Side-chain changes in an antibody Fv against ribosomal protein uL16

The target is bacterial large ribosomal subunit protein uL16: MLQPSRTKYRKQFRGRMRGKSRGSQVSFGDYGLKAMECGWVTANQIESARRAITHHTKRNGRVWIRIFPDKPFTEKGAGAPLGAGKGDVKGYVSVVRPGRVMYEVAGVSEVDAHRALQLASAKLPMKTKVVKRK

The starting antibody Fv, numbered sequentially along each chain: VH: EVQLVQSGAEVKKPGASVKVSCKASGYTFTDDIIHWVRQAPGQGLEWIGGIRRATGFAYYRRKFQGRVTMTADTSTSTVYMELSSLRSEDTAVYYCARRPYYYTGGGGYAPYWGQGTLVTVSS VL: DVQVTQSPSSLSASVGDRVTITCRSSQSDSSEISGADYSWYLHKPGKAPQLLIYDDDARASGVPDRFSGSGSGTDFTLTISSLQPEDFATYYCLQQLLQRMTFGQGTKVEIK

Structure prediction before any mutation:
Amino acid sequence: MLQPSRTKYRKQFRGRMRGKSRGSQVSFGDYGLKAMECGWVTANQIESARRAITHHTKRNGRVWIRIFPDKPFTEKGAGAPLGAGKGDVKGYVSVVRPGRVMYEVAGVSEVDAHRALQLASAKLPMKTKVVKRK
Amino acid sequence: EVQLVQSGAEVKKPGASVKVSCKASGYTFTDDIIHWVRQAPGQGLEWIGGIRRATGFAYYRRKFQGRVTMTADTSTSTVYMELSSLRSEDTAVYYCARRPYYYTGGGGYAPYWGQGTLVTVSS
Amino acid sequence: DVQVTQSPSSLSASVGDRVTITCRSSQSDSSEISGADYSWYLHKPGKAPQLLIYDDDARASGVPDRFSGSGSGTDFTLTISSLQPEDFATYYCLQQLLQRMTFGQGTKVEIK
Repeated sequence: MLQPSRTKYRKQFRGRMRGKSRGSQVSFGDYGLKAMECGWVTANQIESARRAITHHTKRNGRVWIRIFPDKPFTEKGAGAPLGAGKGDVKGYVSVVRPGRVMYEVAGVSEVDAHRALQLASAKLPMKTKVVKRK
Repeated sequence: EVQLVQSGAEVKKPGASVKVSCKASGYTFTDDIIHWVRQAPGQGLEWIGGIRRATGFAYYRRKFQGRVTMTADTSTSTVYMELSSLRSEDTAVYYCARRPYYYTGGGGYAPYWGQGTLVTVSS
Repeated sequence: DVQVTQSPSSLSASVGDRVTITCRSSQSDSSEISGADYSWYLHKPGKAPQLLIYDDDARASGVPDRFSGSGSGTDFTLTISSLQPEDFATYYCLQQLLQRMTFGQGTKVEIK
């Protein structure tokens, strides 16, 4: 039985970079929302931002979520690793670094894509930039 | 079209374990969440937990923490839910339900359901 | 814990009647309110739940237009504009967050 690839994630240090960040390019859609600073994005924020996009586009086009909340956290801070034994898990976050494309959209006009991604940005805990597929 | 096919009905004794499978087909993108939901006789729907199929990252409702394990086998596109220390109140139909990790028309992020697996726990 | 409550728990109605079912969440956390999607399911014994409404108020493909959803925040409504014989079933409201599902207790609709 194969374990999923999550165990291959390297531990990342906030503010330290080696080489190019994964997921730094628009890969699926025509426009994307890129993080410009470090932050933790909660599962609720991820869905709130996605809802902002789909409500603006009136459910037209397609939306990709490029971040997943795979880090547990407790009331006292960052999510504890399994076996750490501190506090109950309160929720999950995605650790996001500068350059990460968090959302992508396709199948809508440039004006609608830009506005939808701006509305999503308002739901997220860091500065962002709307980027176009190269 | 997306299909979720679950393993067949099972009869178990109290204290045993059951492992229910859910095989996903009909699409090539595997980044989704497979949820498990059950319905006991005369009761409503109850969420058990979920697993991100692409990575095997699982999360469980507190009520089931310690008794449930979810695993994924990406080579067969199959997810398993194992429930241990069975009691008579675990008698239920168990459903897997796929939540896509991207938005689409026609159903958005709403789950697609398997056909259900009856698990009966009796002495 | 957050609860999702449907009202009424059961009802009897005649073919042709307008039926309204409400769904209310006890959620008070603004981020969870903002991040939740609501959907409505029809469930008959021996069958998998059938999606009716997703994304708060969007009708799923193949669902008759007599079914409609509305609401926002923590209060949502399913309306059946003209009840048909095939519509007797139990209806469930689902609050879906990315990593959590919360079902309402269900509303049984019986035809007089």

Every structure here is computed, and every effect on binding is a prediction rather than a measurement.

Candidate 1. H:Y103L, in CDR-H3, is predicted to be harmless but no improvement on the starting design (H: and L: mark the binder's heavy and light chains, and target residues have no prefix). H:Tyr103 lies against Arg50, Thr54, Arg59 and Val63 and makes a backbone-to-backbone hydrogen bond with Val63. Leucine only grazes Trp64, while the L:Asp37 salt bridge to Arg51 and the L:Leu98 contact with Glu47 also disappear. The contacts don't explain why these losses cost so little. The starting design remains the running best.

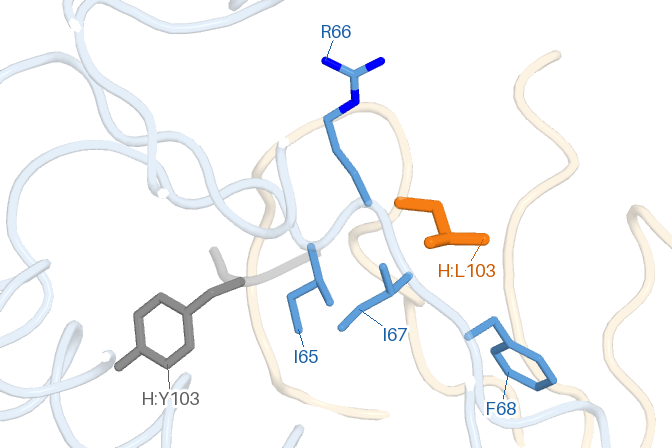
H:Y103L near target Ile65, Arg66, Ile67 and Phe68, with the old binder laid onto the new pose, the old side chain gray, the new one orange and target residues blue. Here and below, any dashes link polar atoms that lie close in one sampled model; a bond that most other predictions lack is treated as absent in the text.

Candidate 2. With H:R52G in CDR-H2, the Fv is predicted to bind far more weakly. H:Arg52 rests on Phe68, a reminder that arginine's long side chain can pack as well as carry charge. The glycine variant has no reliable pose, so its contacts are unknown. Uncovering Phe68 and loosening the loop are both plausible costs, and the substitution is dropped.

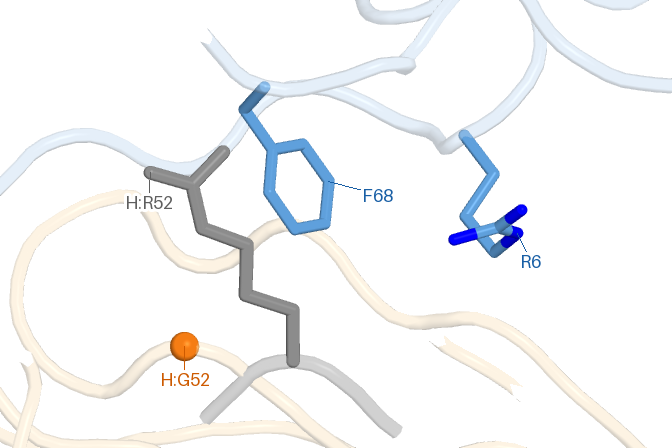
H:R52G with target Arg6 and Phe68.

Candidate 3. L:E32L/L:A58D, in CDR-L1 and CDR-L2, is expected to reduce affinity sharply. In the running best, L:Glu32 hydrogen-bonds to Asn44 and packs against it, and L:Ala58 sits against Arg59. A leucine side chain cannot make that hydrogen bond, and an aspartate near an arginine pays off only if the geometry fits. The complex cannot be placed with confidence, so neither substitution can be singled out, and both are discarded.

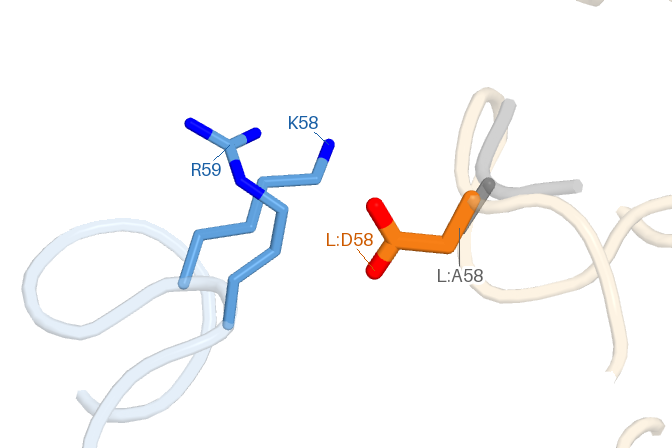
L:A58D beside target Lys58 and Arg59.

Candidate 4. H:Y103R is far inferior by the score and is not kept. No dependable pose emerges, but the original tyrosine touches both Arg50 and Arg59, so another arginine here would probably be repelled. Leucine gives up the tyrosine's contacts with no clear penalty, which suggests that the added positive charge matters more than the missing ring.

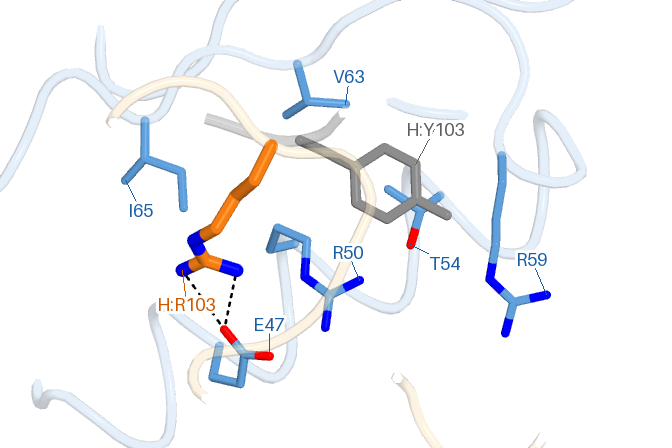
H:Y103R among target Arg50, Thr54, Arg59 and Val63.

Candidate 5. H:Y59E/L:A58G, in CDR-H2 and CDR-L2, is expected to leave affinity about the same. H:Glu59 packs against Tyr92 as the tyrosine does, while L:Gly58 hardly reaches Arg59. Elsewhere, H:Tyr102 gains contact with Arg62, L:Tyr54 meets Arg59, and L:Ser31 adds a backbone hydrogen bond to Asn44. These gains may offset the loss of the H:Arg99 salt bridge to Glu47, along with the hydrogen bond from L:Ser34 and packing from L:Asp37 at Arg51. The running best is unchanged.

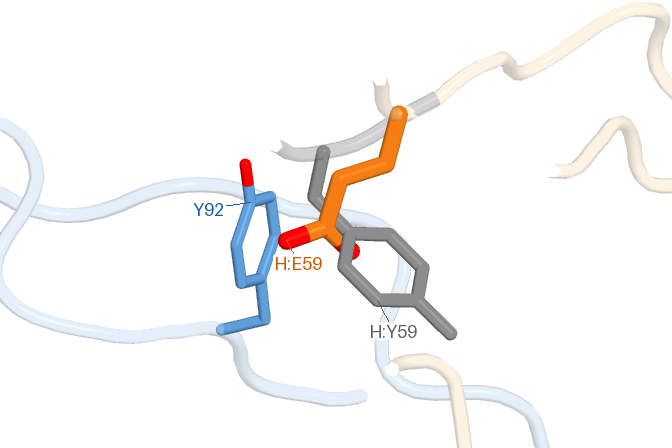
H:Y59E next to target Tyr92.

Candidate 6. The CDR-L2 substitution L:D55S is predicted to be harmful. L:Asp55 forms salt bridges with Arg50 and Arg59. Serine preserves the packing and the backbone hydrogen bond to Arg59 but has no charge to pair with either arginine, which is the likely cost on this basic surface. H:Ile33 also leaves Phe68, and L:Ser31 loses its hydrogen bond to Asn44. The aspartate stays.

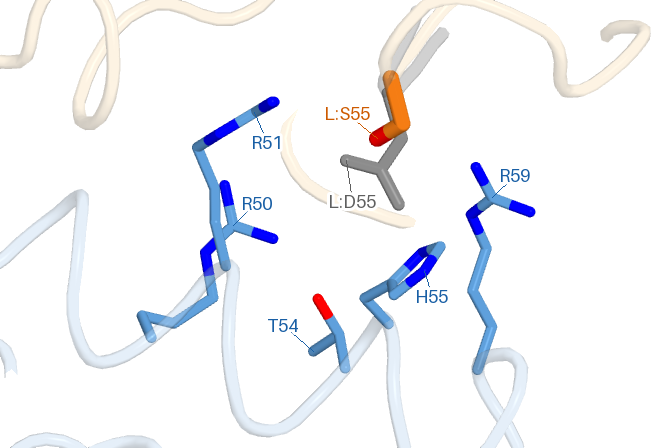
L:D55S with target Arg50, Arg51, Thr54, His55 and Arg59.

Candidate 7. Carrying H:Y101L/L:G35V, in CDR-H3 and CDR-L1, the Fv is predicted to bind more tightly. L:Gly35 only skims the helix bearing Asn44, Glu47, Ser48 and Arg51, whereas valine packs against those residues. H:Tyr101 contacts Ile65, Ile67 and Phe68 and hydrogen-bonds to the Ile67 backbone, while H:Leu101 instead pairs its backbone with that of Ile65. The pose shifts, bringing H:Tyr109 onto Ile65, separating L:Glu32 from Asn44 and ending the packing of L:Asp37 against Arg51. Filling space beside the helix and gaining the backbone pairing could each help, but their effects cannot be separated. This becomes the running best.

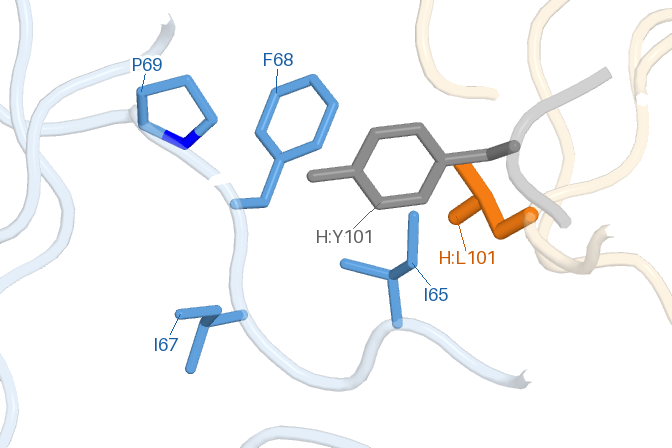
H:Y101L alongside target Ile65, Ile67, Phe68 and Pro69.

Candidate 8. Against the new running best, H:Y103V/L:L98F is inferior by the score. H:Val103 retains the backbone hydrogen bond with Val63 but not the tyrosine's packing against Arg50, Thr54 and Arg59. In CDR-L3, L:Leu98 touches Ala43 and Ile46, while the bulkier phenylalanine touches Ile46, Phe68 and Pro69. The pose moves and L:Val35 loses Arg51. Either the shorter side chain or the larger one could be responsible, and neither is carried forward.

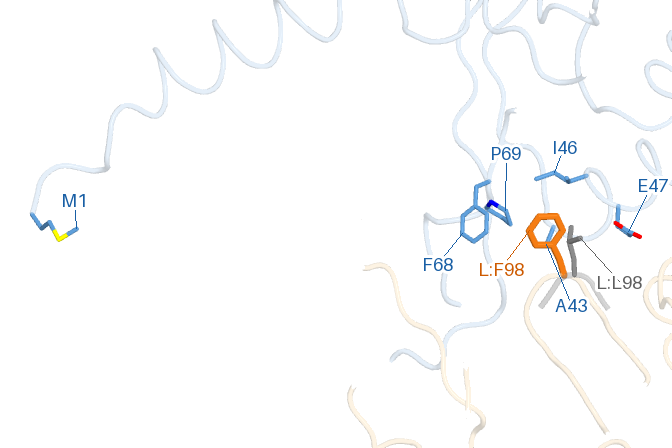
L:L98F near target Ala43, Ile46, Phe68 and Pro69.

Candidate 9. H:Y103R, now on top of H:Y101L/L:G35V, is predicted to be very harmful. The backbone hydrogen bond with Val63 survives, but the tyrosine's packing is gone and the new positive charge sits close to Arg50. The pose also shifts, and H:Tyr109 comes off Ile65. This supports the repulsion inferred for candidate 4, and the tyrosine is retained.

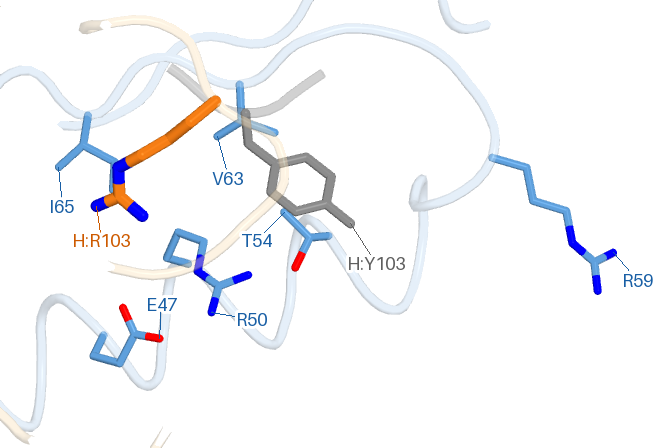
H:Y103R with target Glu47, Arg50, Thr54, Arg59, Val63 and Ile65.

Candidate 10. H:Y109F/L:D37S, in CDR-H3 and CDR-L1, is about level with the running best by the score. H:Phe109 keeps the ring against Arg50 and Ile65 while giving up the tyrosine's hydrogen bonds to Glu47 and Arg50. L:Ser37 merely brushes Arg51, losing the aspartate's salt bridges to Arg50 and Arg51 but also removing a negative charge near Glu47. L:Val35 slips off Arg51 too. Relief of repulsion may balance the lost bonds. The pair is not adopted.

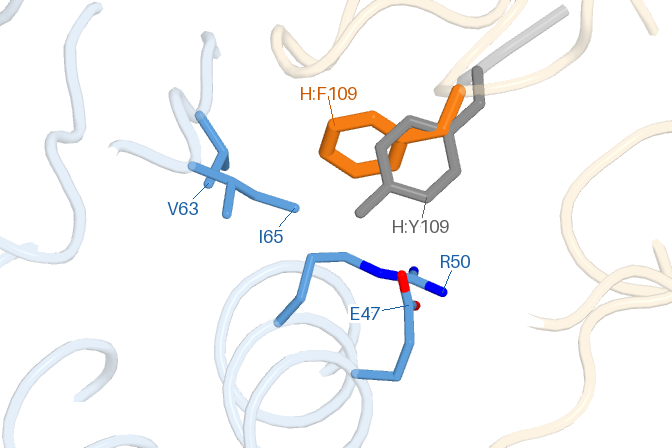
H:Y109F among target Glu47, Arg50, Val63 and Ile65.

Candidate 11. H:Y109D/L:V35T is expected to reduce affinity greatly. Aspartate might look like a partner for Arg50, yet H:Asp109 makes no stable target contact, forfeiting the tyrosine's packing and hydrogen bonds. L:Thr35, similar to valine in shape but more polar, keeps Glu47 and Ser48 and loses Asn44 and Arg51. H:Tyr103 also parts from Arg59. Lost packing at either substituted site could explain the drop, and the running best stands.

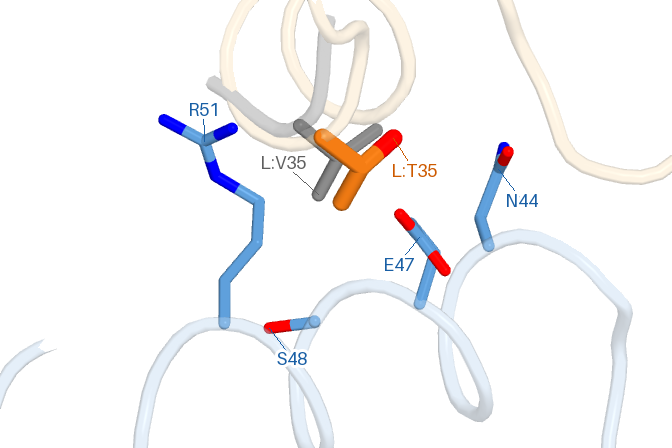
L:V35T beside target Asn44, Glu47, Ser48 and Arg51.

Candidate 12. The H:Y109K/L:D37E variant is predicted to bind much more weakly. H:Lys109 replaces the ring's contacts with a positive charge near Arg50. L:Glu37 stays close to the like-charged Glu47 but lacks the aspartate's salt bridges, and L:Val35 loses Arg51. Both new side chains appear to face repulsion without a compensating partner, and both are rejected.

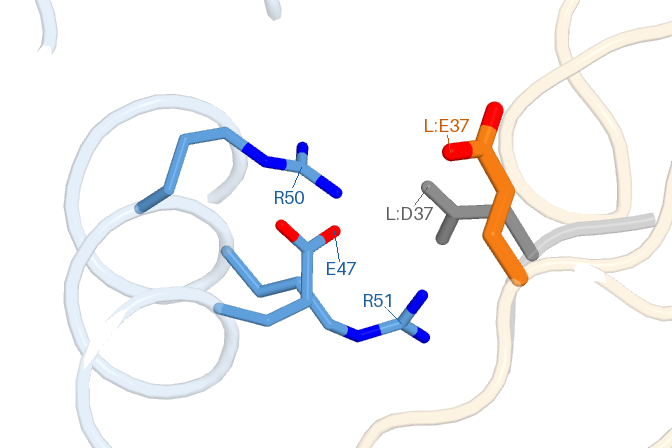
L:D37E with target Glu47, Arg50 and Arg51.

Candidate 13. H:I33T/L:L98V, in CDR-H1 and CDR-L3, is predicted to be harmless, with no clear gain. H:Thr33 maintains the isoleucine's contact with Phe68, and L:Val98 keeps Ala43 while exchanging Ile46 for Pro69. L:Asp37 sheds both its salt bridge to Arg50 and its unfavorable approach to Glu47, and L:Val35 no longer meets Arg51. The smaller branched side chains seem to cover this nonpolar patch adequately, but they are not carried forward.

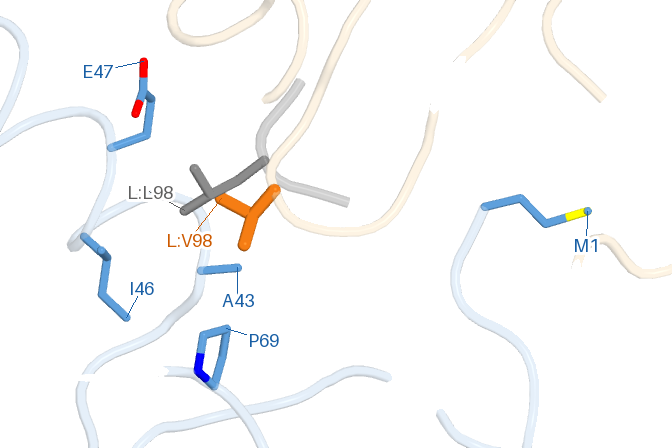
L:L98V near target Ala43, Ile46, Glu47 and Pro69.

Candidate 14. By the score, the adjacent CDR-L1 substitutions L:S34D/L:V35L are far inferior. In the running best, the L:Ser34 backbone hydrogen-bonds to Arg51 and L:Val35 fits against the helix. Leucine may be too large there, or aspartate may disturb the loop, but without a trustworthy pose these remain guesses. Neither is kept.

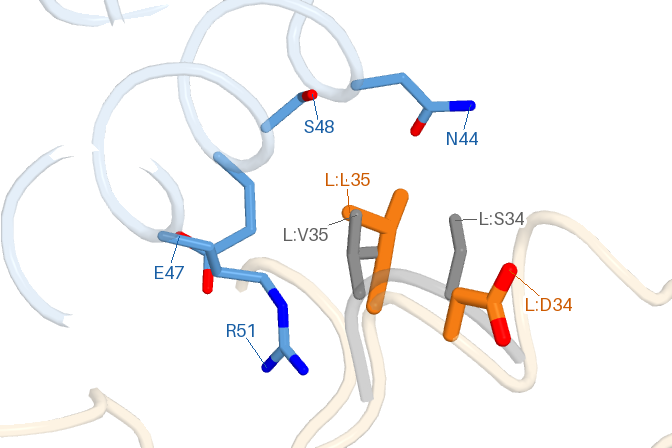
L:S34D/L:V35L with target Asn44, Glu47, Ser48 and Arg51.

Candidate 15. H:R52Y, in CDR-H2, is expected to enhance affinity. Tyrosine packs against Phe68, as arginine does. Elsewhere, H:Phe29 gains contact with Arg66 and H:Leu101 now packs against Ile65, although H:Arg99 comes near the like-charged Arg50. Taken with the glycine result, this suggests that the position needs a substantial side chain and that an aromatic ring suits Phe68 better than a flexible, charged one. The substitution joins the running best.

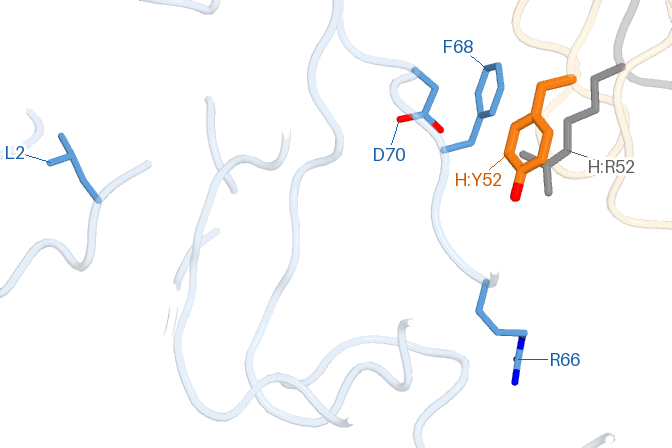
H:R52Y near target Leu2, Arg66, Phe68 and Asp70.

Candidate 16. With H:Y109W/L:D37E, the Fv is predicted to bind about as tightly as the running best. H:Trp109 keeps the packing against Arg50 and Ile65, and it packs against Val63 where the tyrosine hydrogen-bonds to that residue's backbone. L:Glu37 bridges to Arg50 but not Arg51, and avoids Glu47. H:Tyr103 trades its Thr54 contact for a hydrogen bond to the Arg59 backbone, and L:Val35 loses Arg51. Tolerance of L:Glu37 here points to lysine as the main problem in candidate 12, though the backgrounds differ by H:R52Y. The pair is not adopted.

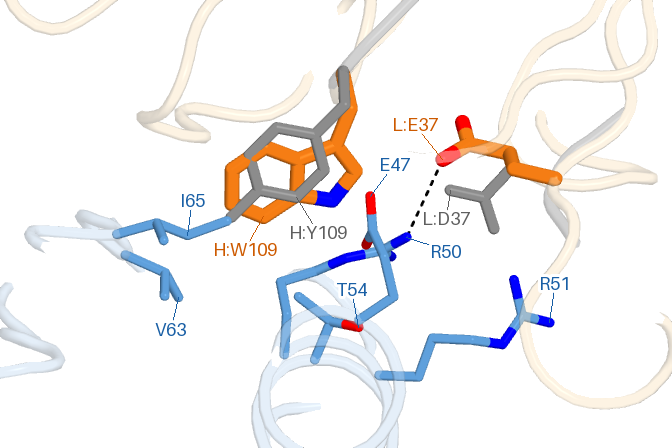
H:Y109W/L:D37E among target Glu47, Arg50, Arg51, Thr54, Val63 and Ile65.

The overall best is candidate 15, carrying H:R52Y/H:Y101L/L:G35V. It is predicted to bind far more tightly than the starting design, and its interface is modelled with confidence.

Its sequence: VH: EVQLVQSGAEVKKPGASVKVSCKASGYTFTDDIIHWVRQAPGQGLEWIGGIYRATGFAYYRRKFQGRVTMTADTSTSTVYMELSSLRSEDTAVYYCARRPLYYTGGGGYAPYWGQGTLVTVSS VL: DVQVTQSPSSLSASVGDRVTITCRSSQSDSSEISVADYSWYLHKPGKAPQLLIYDDDARASGVPDRFSGSGSGTDFTLTISSLQPEDFATYYCLQQLLQRMTFGQGTKVEIK

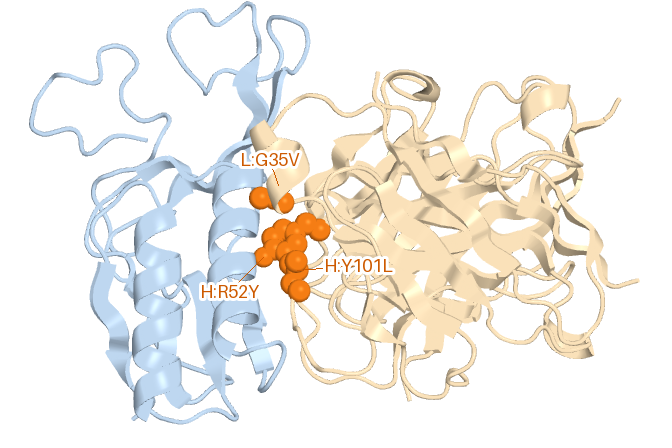
The whole final complex, with the target pale blue, the binder pale orange and the side chains that differ from the start as orange spheres.

Around Phe68, Pro69 and Tyr92, the predictions favor aromatic and nonpolar packing, supplied by H:Tyr52, H:Phe57, H:Tyr59, H:Ile33 and L:Leu98. At H:52, tyrosine is preferred to arginine, and glycine should be avoided. Smaller branched residues are tolerated at H:33 and L:98.

Along the strand containing Val63 and Ile65, the favored design pairs its backbone with the target's through H:Tyr103 and H:Leu101. Leucine at H:101 is favored together with a compact valine at L:35, which packs against the helix from Asn44 to Arg51. Threonine and leucine at L:35 appear only in pairs that fare much worse. At H:109, every tolerated residue has an aromatic ring against Arg50 and Ile65, and the tyrosine hydroxyl looks dispensable.

On the basic patch of Arg50, Arg51 and Arg59, the predictions favor keeping the negative charge of L:Asp55, while L:Asp37, which also neighbors Glu47, seems more replaceable. They argue strongly against arginine at H:103 and, on the evidence of paired substitutions, against exchanging the ring at H:109 for a charge of either sign.